# A nanobody interface with a PadR-family regulator

The target is a bacterial DNA-binding transcriptional regulator of the PadR family, possibly represented here by a single domain.

Target sequence: MENNDAVQSILSELRRGVIVIAVLSQLKEEQYGYSLLKRLADQGFEMDQGTLYPLLRRLESQGLLQSIWRIEDDAHPRRYYVISSAGTDALVRLMNEWNQIVGTVQKML

The binder is a 126-residue nanobody (VHH), with starting sequence: QVQLVESGGGLVQAGDSLRLSCAASGRTYEIEVTAWFRQAPGKEREFVAAIISDIDLTYYADSVRGRFTISKDNAKNTVNLRMNSLKSEDTAIYYCAARVAGYGDDPDDPEAYDYWGQGTQVTVSS

Predicted structure:
Amino acid sequence: MENNDAVQSILSELRRGVIVIAVLSQLKEEQYGYSLLKRLADQGFEMDQGTLYPLLRRLESQGLLQSIWRIEDDAHPRRYYVISSAGTDALVRLMNEWNQIVGTVQKML
Amino acid sequence: QVQLVESGGGLVQAGDSLRLSCAASGRTYEIEVTAWFRQAPGKEREFVAAIISDIDLTYYADSVRGRFTISKDNAKNTVNLRMNSLKSEDTAIYYCAARVAGYGDDPDDPEAYDYWGQGTQVTVSS
């Protein structure tokens, strides 16, 4: 059990390294928090609300995404998120860096 | 930290009006949404009204729309609930709640609120 706990912890660290790429990639169209969680899970990338919402707040404060309150069915407001132009540029750079890291690590063995 | 204190509850007769106040103190500049919820004996807590500070929007449960008005007073850091045409089914403990940015999608979800007051009793007799 201790070796499994250590490996799961290391896997979690690996996932944290790509979480921003995953989230920004799914915000090319507006999503509210629950729809984003579902989209990520459907593609095999699960995370909980306690991880997603603080990340969304941080990314918005950094200018990489923005949020807006939308008025739905008879004045029901809901908060949506969408990638900004700066976020789109950052996503491209992040994807390039990720690909370089993968290639480098695989050569190291 | 944010602290919320409700006031203005009491016993009134059906058809009367009542004004509840929610005084906020602490880091009030972080508050994105302030809401009123209520809980009658034996029932689940239900949403009453919210005010979304970013867009100055008010939102009401269907059961109170047209009778209740939520408003804010920035100078006093208070959010008020004016309750007109009160009915016996409005009898409940009324809670003020506040949410900071980054939690939850919907203003009517009680799980999305970080801070809660202790509640104030409203009793409407017929």
């Amino acid at each position: 059990m201790e070796n499994n706990d250590a490996v799961q912890s290391i896997l979690s660290e690996l996932r944290r390294g790509v979480i921003v790429i995953a989230v920004l990639s799914q915000l090319k169209e507006e999503q509210y928090g629950y729809s984003l969680l579902k989209r990520l899970a459907d593609q095999g990338f699960e995370m909980d609300q306690g991880t997603l919402y603080p990340l969304l707040r941080r990314l918005e404060s950094q200018g990489l995404l923005q949020s807006i309150w939308r008025i739905e069915d008879d004045a029901h407001p809901r908060r949506y998120y969408v990638i900004s132009s700066a976020g789109t540029d950052a996503l491209v750079r992040l994807m390039n860096e990720w690909n370089q890291i993968v290639g480098t690590v695989q050569k190291m063995l | 930290q944010v602290q919320l204190v409700e006031s203005g509850g009491g016993l009134v007769q059906a058809g009367d009006s009542l004004r509840l106040s929610c005084a906020a103190s602490g880091r009030t500049y972080e508050i994105e949404v302030t809401a009123w919820f209520r809980q009658a004996p034996g029932k689940e807590r239900e949403f009453v009204a919210a005010i979304i500070s970013d867009i100055d929007l008010t939102y009401y449960a269907d059961s109170v729309r047209g009778r209740f008005t939520i408003s804010k007073d920035n100078a006093k850091n208070t959010v008020n609930l004016r309750m007109n045409s009160l009915k016996s089914e409005d009898t409940a403990i009324y809670y003020c709640a506040a949410r900071v940015a980054g939690y939850g999608d919907d203003p009517d979800d009680p799980e999305a609120y970080d801070y809660w007051g202790q509640g104030t009793q409203v009793t409407v007799s017929s």

The site on the target comprises helical residues (Gly33, Tyr34, Gln49, Gly50, Tyr53, Arg57), strand residues (Trp69, Ile71, Ala75 to Arg79, Tyr81) and Tyr32 in a loop. Numbering is sequential along each chain, not by an antibody scheme. All structures and binding effects here are computed, not observed. Each step makes substitutions in the working design, the best binder so far, and is compared with it.

## CDR3 across the helices and strands

The first step combines p.Asp106Tyr and p.Ala112Gly in CDR3. Asp106 forms a salt bridge with target Arg78, while Ala112 has no stable contact. The predicted effect is strongly favorable, and both substitutions enter the working design. Tyr106 packs against target His76 and Arg78 and hydrogen-bonds to the latter, while binder Asp108 replaces Tyr59 as the hydrogen-bond partner of His76. The ring probably adds buried surface while retaining a polar contact, although Gly112, still out of contact, could affect loop shape.

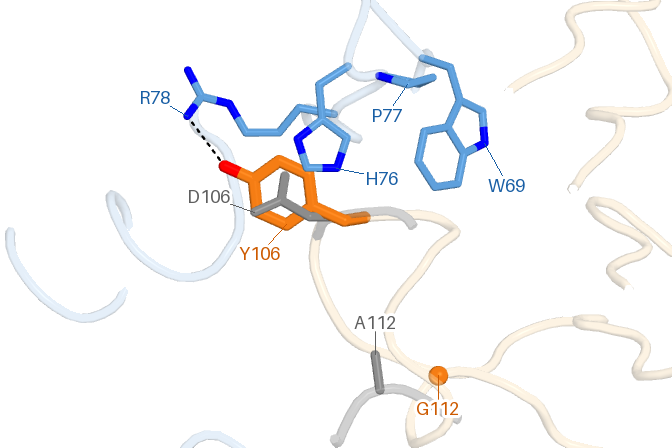
p.Asp106Tyr and p.Ala112Gly near target His76 and Arg78, with old side chains gray, new ones orange and target residues blue. Dashes in these pictures mark polar contacts in a single prediction; the text counts only contacts that most of the models share.

Next come p.Ala101Asn and p.Tyr103Ile. Ala101 rests against target Arg57, and Tyr103 against target Gln49 and Tyr53. The pair makes predicted binding stronger and is retained. Asn101 hydrogen-bonds to Arg57 as well as packing there, and Ile103 keeps both neighbors of the tyrosine. An amide suits the arginine's hydrogen-bond donors, but neither substitution is tested alone.

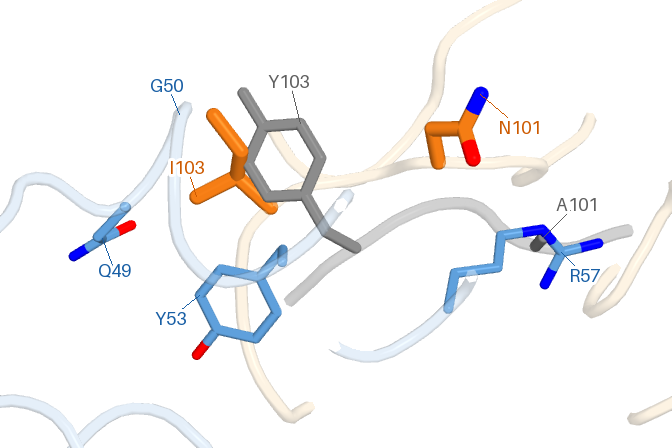
p.Ala101Asn and p.Tyr103Ile beside target Gln49, Tyr53 and Arg57.

## Around target Trp69 and the arginines

The following step pairs p.Glu32Gln in CDR1 with p.Ile52Val in CDR2. Glu32 forms salt bridges with target Arg57 and Arg79, and both packs against and hydrogen-bonds to target Trp69; Ile52 lies against target Trp69 and Pro77. The mutant shows diminished predicted binding and is set aside. Gln32 has only a hydrogen bond to Arg79, and Val52 merely grazes Trp69. Lost nonpolar packing, lost charge pairing or both may be responsible.

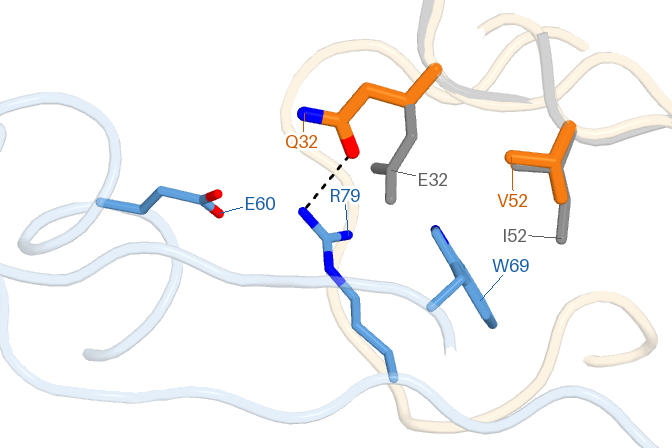
p.Glu32Gln and p.Ile52Val near target Trp69 and Arg79, with the old binder superposed on the new pose.

In CDR3, p.Val100Leu accompanies the reversion p.Tyr106Asp. Val100 hydrogen-bonds through its backbone to target Arg57, and Tyr106 covers target His76 and Arg78. This set is predicted to fall far short of the working design. Leu100 scarcely reaches Arg57, while Asp106 touches His76 and restores the Arg78 salt bridge. As in the first step, that bridge appears less valuable than the ring, though Leu100 may share the cost.

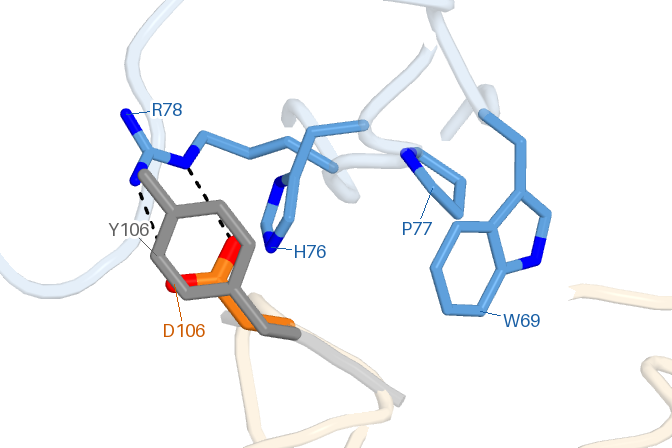
p.Tyr106Asp beside target His76 and Arg78.

The substitutions p.Glu32Lys and p.Asn101Ser alter two partners of target Arg57, one held by a salt bridge and the other by a hydrogen bond. With them introduced, predicted affinity falls sharply. Ser101 preserves the hydrogen bond, but Lys32 has no lasting contact. A positive charge is plausibly ill suited to a position facing two arginines.

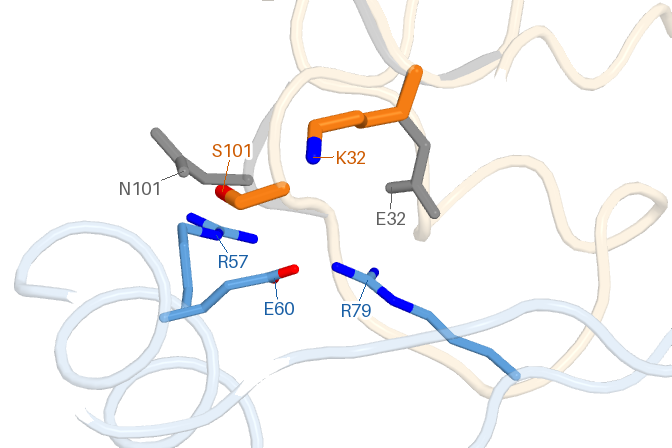
p.Glu32Lys and p.Asn101Ser near target Arg57 and Arg79, with the old binder superposed on the new pose.

## The CDR3 segment around Asp105 and its flanks

The next pair is p.Tyr59Glu in CDR2 and p.Asp105Val. Tyr59 lies along target Ala75, His76 and Pro77. Asp105 hydrogen-bonds to target Tyr53 and the backbone of target Gly33 and Tyr34, while its own backbone pairs with that of target Arg79. On evaluation, the pair severely hurts predicted binding. No reliable pose emerges, so new contacts cannot be assigned. Valine cannot accept the carboxylate's hydrogen bonds, and glutamate lacks the ring's flat surface; either loss could matter.

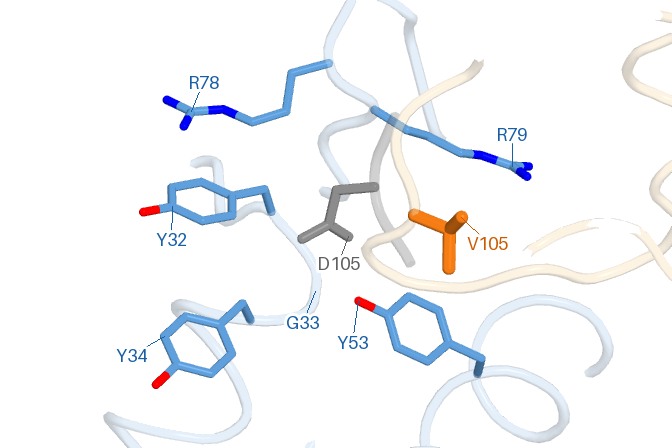
p.Asp105Val by target Gly33, Tyr34 and Tyr53, with the variant superposed on the earlier design's pose.

With p.Glu32Arg and p.Tyr106Leu, the changes fall on the acid bridging target Arg57 and Arg79 and the ring over target His76 and Arg78. The predicted effect is strongly unfavorable. Arg32 finds a salt bridge with target Glu60 and a hydrogen bond to target Ser67, but sits near the like charge of Arg79. Leu106 only brushes the strand residues, suggesting that hydrophobicity alone cannot replace tyrosine.

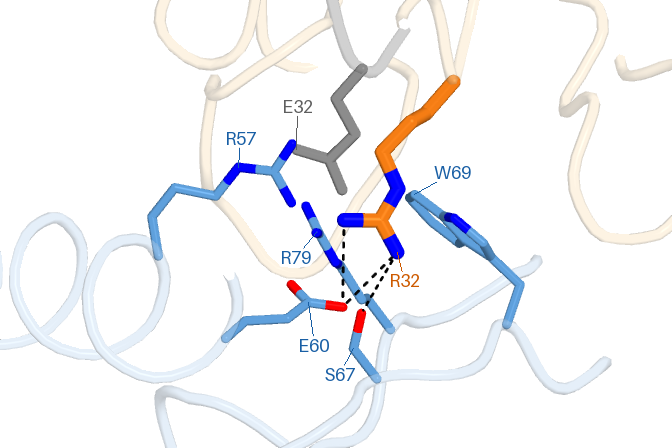
p.Glu32Arg among target Arg57, Glu60, Ser67 and Arg79.

Another step joins p.Gly104Ala to p.Tyr106Arg. Gly104 lightly touches target Tyr53, and Tyr106 packs on and hydrogen-bonds to target Arg78. These substitutions make predicted binding much weaker, and the complex cannot be modelled with confidence. Repulsion between binder Arg106 and target Arg78 is a possible cause, though Ala104 is not tested separately.

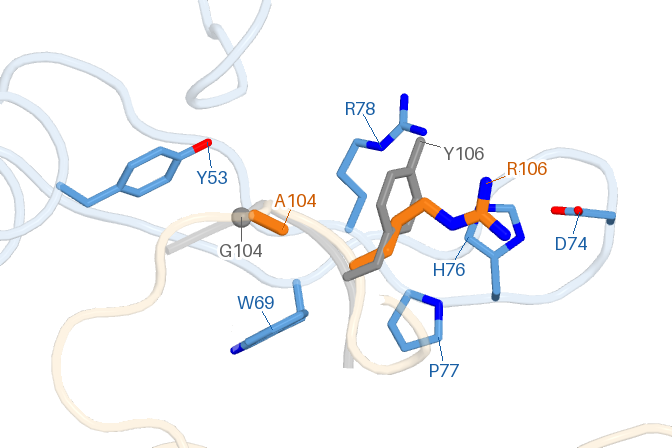
p.Gly104Ala and p.Tyr106Arg near target Tyr53, His76 and Arg78.

## The rim of the site

Three loops change with p.Glu32Gln, p.Leu57Val and p.Asp109Glu. Glu32 engages target Arg57, Trp69 and Arg79, binder Leu57 touches target Ile71 and Pro77, and Asp109 has no persistent partner. The mutant shows enhanced predicted binding and becomes the working design. Gln32 makes only glancing contact with Arg79, and Val57 keeps Ile71. The longer Glu109 packs against and hydrogen-bonds to target Tyr34, which binder Asp105 and Tyr106 now also touch. This fuller enclosure of Tyr34 may explain the gain. The Glu32 salt bridges are dispensable here, which makes Val52 the likelier source of the earlier loss with Gln32.

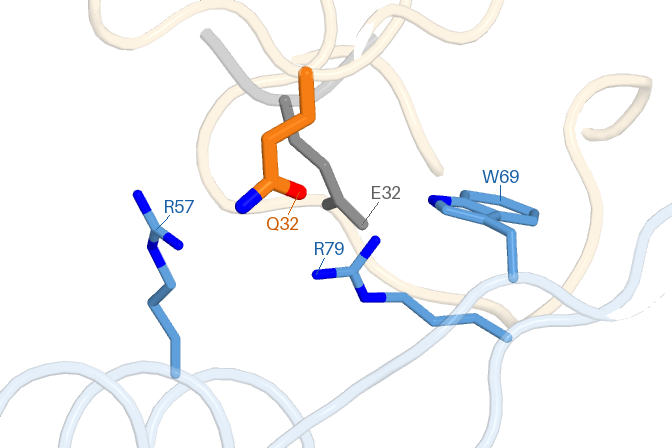
p.Glu32Gln near target Arg57, Trp69 and Arg79.

## CDR2 and CDR3 along the target strands

Both p.Tyr59Arg and p.Tyr106Trp replace tyrosines, the first lying along target Ala75 to Pro77 and the second against target Tyr34, His76 and Arg78. The set is predicted to underperform the working design by a wide margin, with no dependable pose. Tryptophan is bulkier and lacks the hydroxyl, while arginine brings charge to a packing position, but their effects cannot be separated.

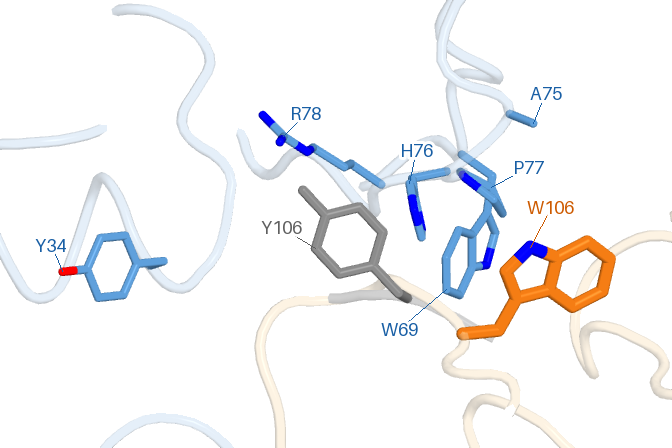
p.Tyr106Trp amid target Tyr34, His76 and Arg78.

Consecutive residues change in p.Asp105Arg, p.Tyr106Asp and p.Pro107Tyr. Asp105 binds the backbone of target Gly33 and Tyr34, Tyr106 covers target Arg78, and Pro107 rests on target Trp69 and Pro77. With these introduced, predicted affinity drops steeply and the binder's placement is uncertain. Arginine probably cannot serve backbone groups that need a hydrogen-bond acceptor, and two packing residues are altered besides.

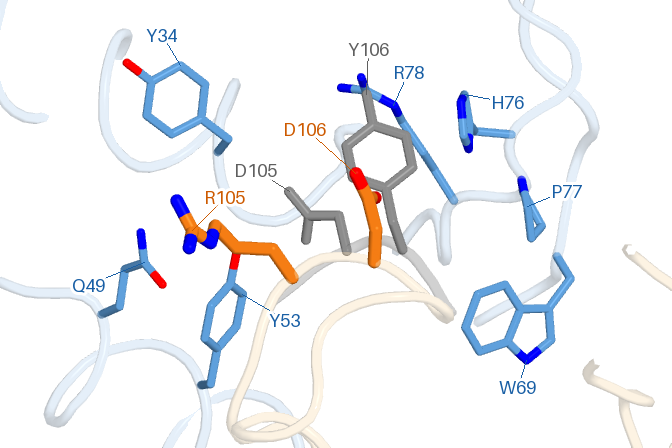
p.Asp105Arg and p.Tyr106Asp near target Tyr34, Tyr53, His76 and Arg78.

The pair p.Asp105Gln and p.Pro107Ala addresses the same hydrogen-bond network and the same contact with target Trp69 and Pro77. Evaluation shows that it greatly harms predicted binding, again without a credible pose. Glutamine is polar but longer and uncharged, and alanine gives up proline's ring and backbone constraint, so the segment may need precise geometry.

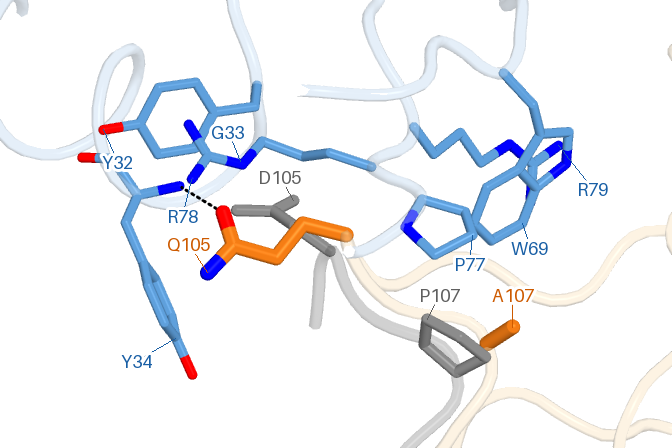
p.Asp105Gln and p.Pro107Ala near target Gly33, Tyr34, Trp69 and Pro77.

## Facing the target's Gln49 to Arg57 stretch

Larger side chains arrive with p.Ile52Phe, p.Ile103Arg and p.Asp108Trp. Ile52 contacts target Trp69 and Pro77, Ile103 contacts target Gln49 and Tyr53, and Asp108 hydrogen-bonds to target His76. The predicted effect is markedly unfavorable. Phe52 adds contact with target Ile71, but Trp108 loses the hydrogen bond and Arg103 approaches target Arg57, which no longer hydrogen-bonds to binder Asn101. Repulsion and lost polar contacts probably outweigh the extra packing.

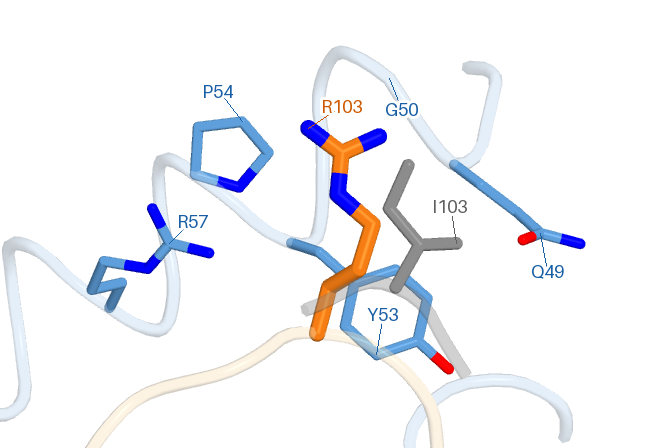
p.Ile103Arg beside target Tyr53 and Arg57.

The step p.Gln32Lys with p.Asn101Ser replaces a glutamine grazing target Arg79 and an asparagine bonded to target Arg57. It makes predicted binding far weaker. Ser101 again keeps the hydrogen bond and Lys32 has no stable partner, while binder Asp105 and Tyr106 lose their packing on target Tyr34. Since no salt bridge is sacrificed this time, the added charge or the smaller serine is the likely cause.

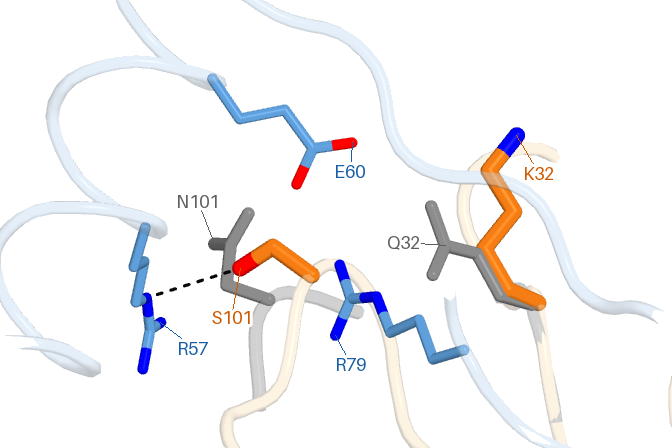
p.Gln32Lys and p.Asn101Ser near target Arg57 and Arg79, with the old binder superposed on the new pose.

Next, p.Asp54Glu in CDR2 is paired with p.Gly104Lys. Asp54 lies at the edge of contact with target Trp69 and Arg79, as does Gly104 with target Tyr34 and Tyr53. Predicted binding is roughly preserved, and the working design stands. Glu54 packs on Trp69 and forms a salt bridge with Arg79; Lys104 packs on Tyr53 and hydrogen-bonds to target Gln49. These gains may be offset, because binder Asn101 loses its hydrogen bond to target Arg57 and Ile103 leaves Gln49.

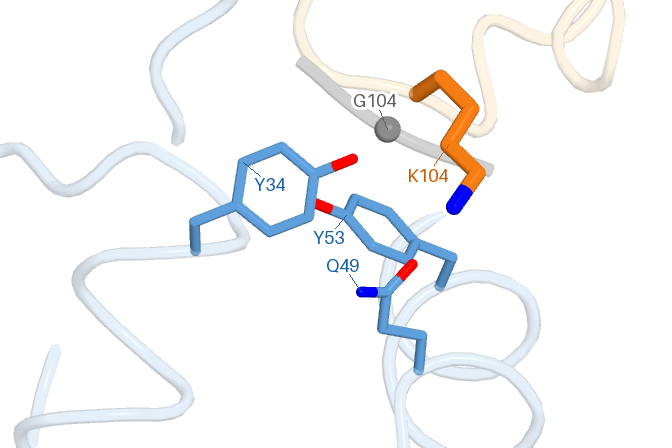
p.Gly104Lys beside target Tyr34, Gln49 and Tyr53.

The pair p.Gly104Pro and p.Pro107Leu alters that same glycine and the proline seated on target Trp69 and Pro77. It is predicted to rank far below the working design and yields no trustworthy pose. Position 104 can accommodate lysine, so size alone is an unlikely explanation; moving proline's backbone constraint may instead distort the loop.

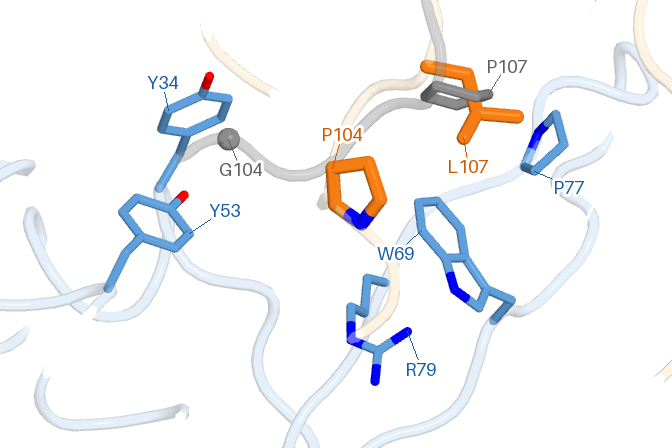
p.Gly104Pro and p.Pro107Leu near target Tyr53, Trp69 and Pro77, with the variant superposed on the earlier design's pose.

## What the target asks of a binder

The best design carries p.Glu32Gln, p.Leu57Val, p.Ala101Asn, p.Tyr103Ile, p.Asp106Tyr, p.Asp109Glu and p.Ala112Gly. It is predicted to bind far better than the starting nanobody, with moderate confidence in the modelled interface.

Final sequence: QVQLVESGGGLVQAGDSLRLSCAASGRTYEIQVTAWFRQAPGKEREFVAAIISDIDVTYYADSVRGRFTISKDNAKNTVNLRMNSLKSEDTAIYYCAARVNGIGDYPDEPEGYDYWGQGTQVTVSS

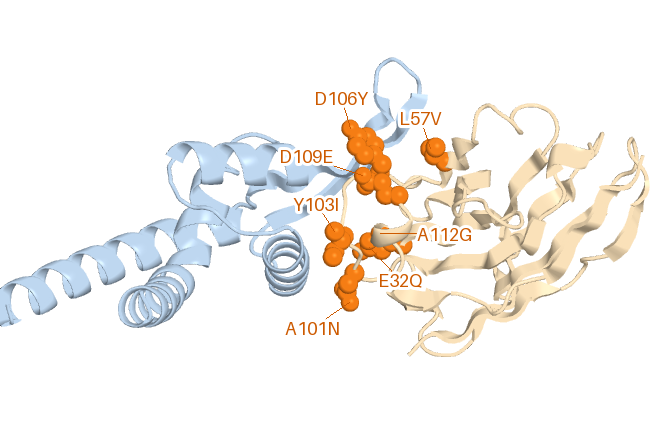
The final complex, with the target pale blue, the binder pale orange and side chains that differ from the start as orange spheres.

The predictions favor an interface centered on CDR3: a short carboxylate at binder position 105 for the backbone of target Gly33 and Tyr34, tyrosine at 106 over target His76 and Arg78, and proline at 107 against target Trp69 and Pro77. Around this core, they favor hydrogen-bond acceptors at 101, 108 and 109, facing target Arg57, His76 and Tyr34 respectively. Binder Ile103 supplies nonpolar packing on target Tyr53, while Ile52 and Tyr59 cover the strands.

They disfavor replacing residues 105 to 107 or placing positive charge at 32, 103 or 106, near the target's arginines, although lysine at 104 is tolerated alongside Glu54. Because substitutions are always tested in combination, these preferences remain inferences, but close packing joined to well-placed hydrogen bonds appears to matter more than additional salt bridges.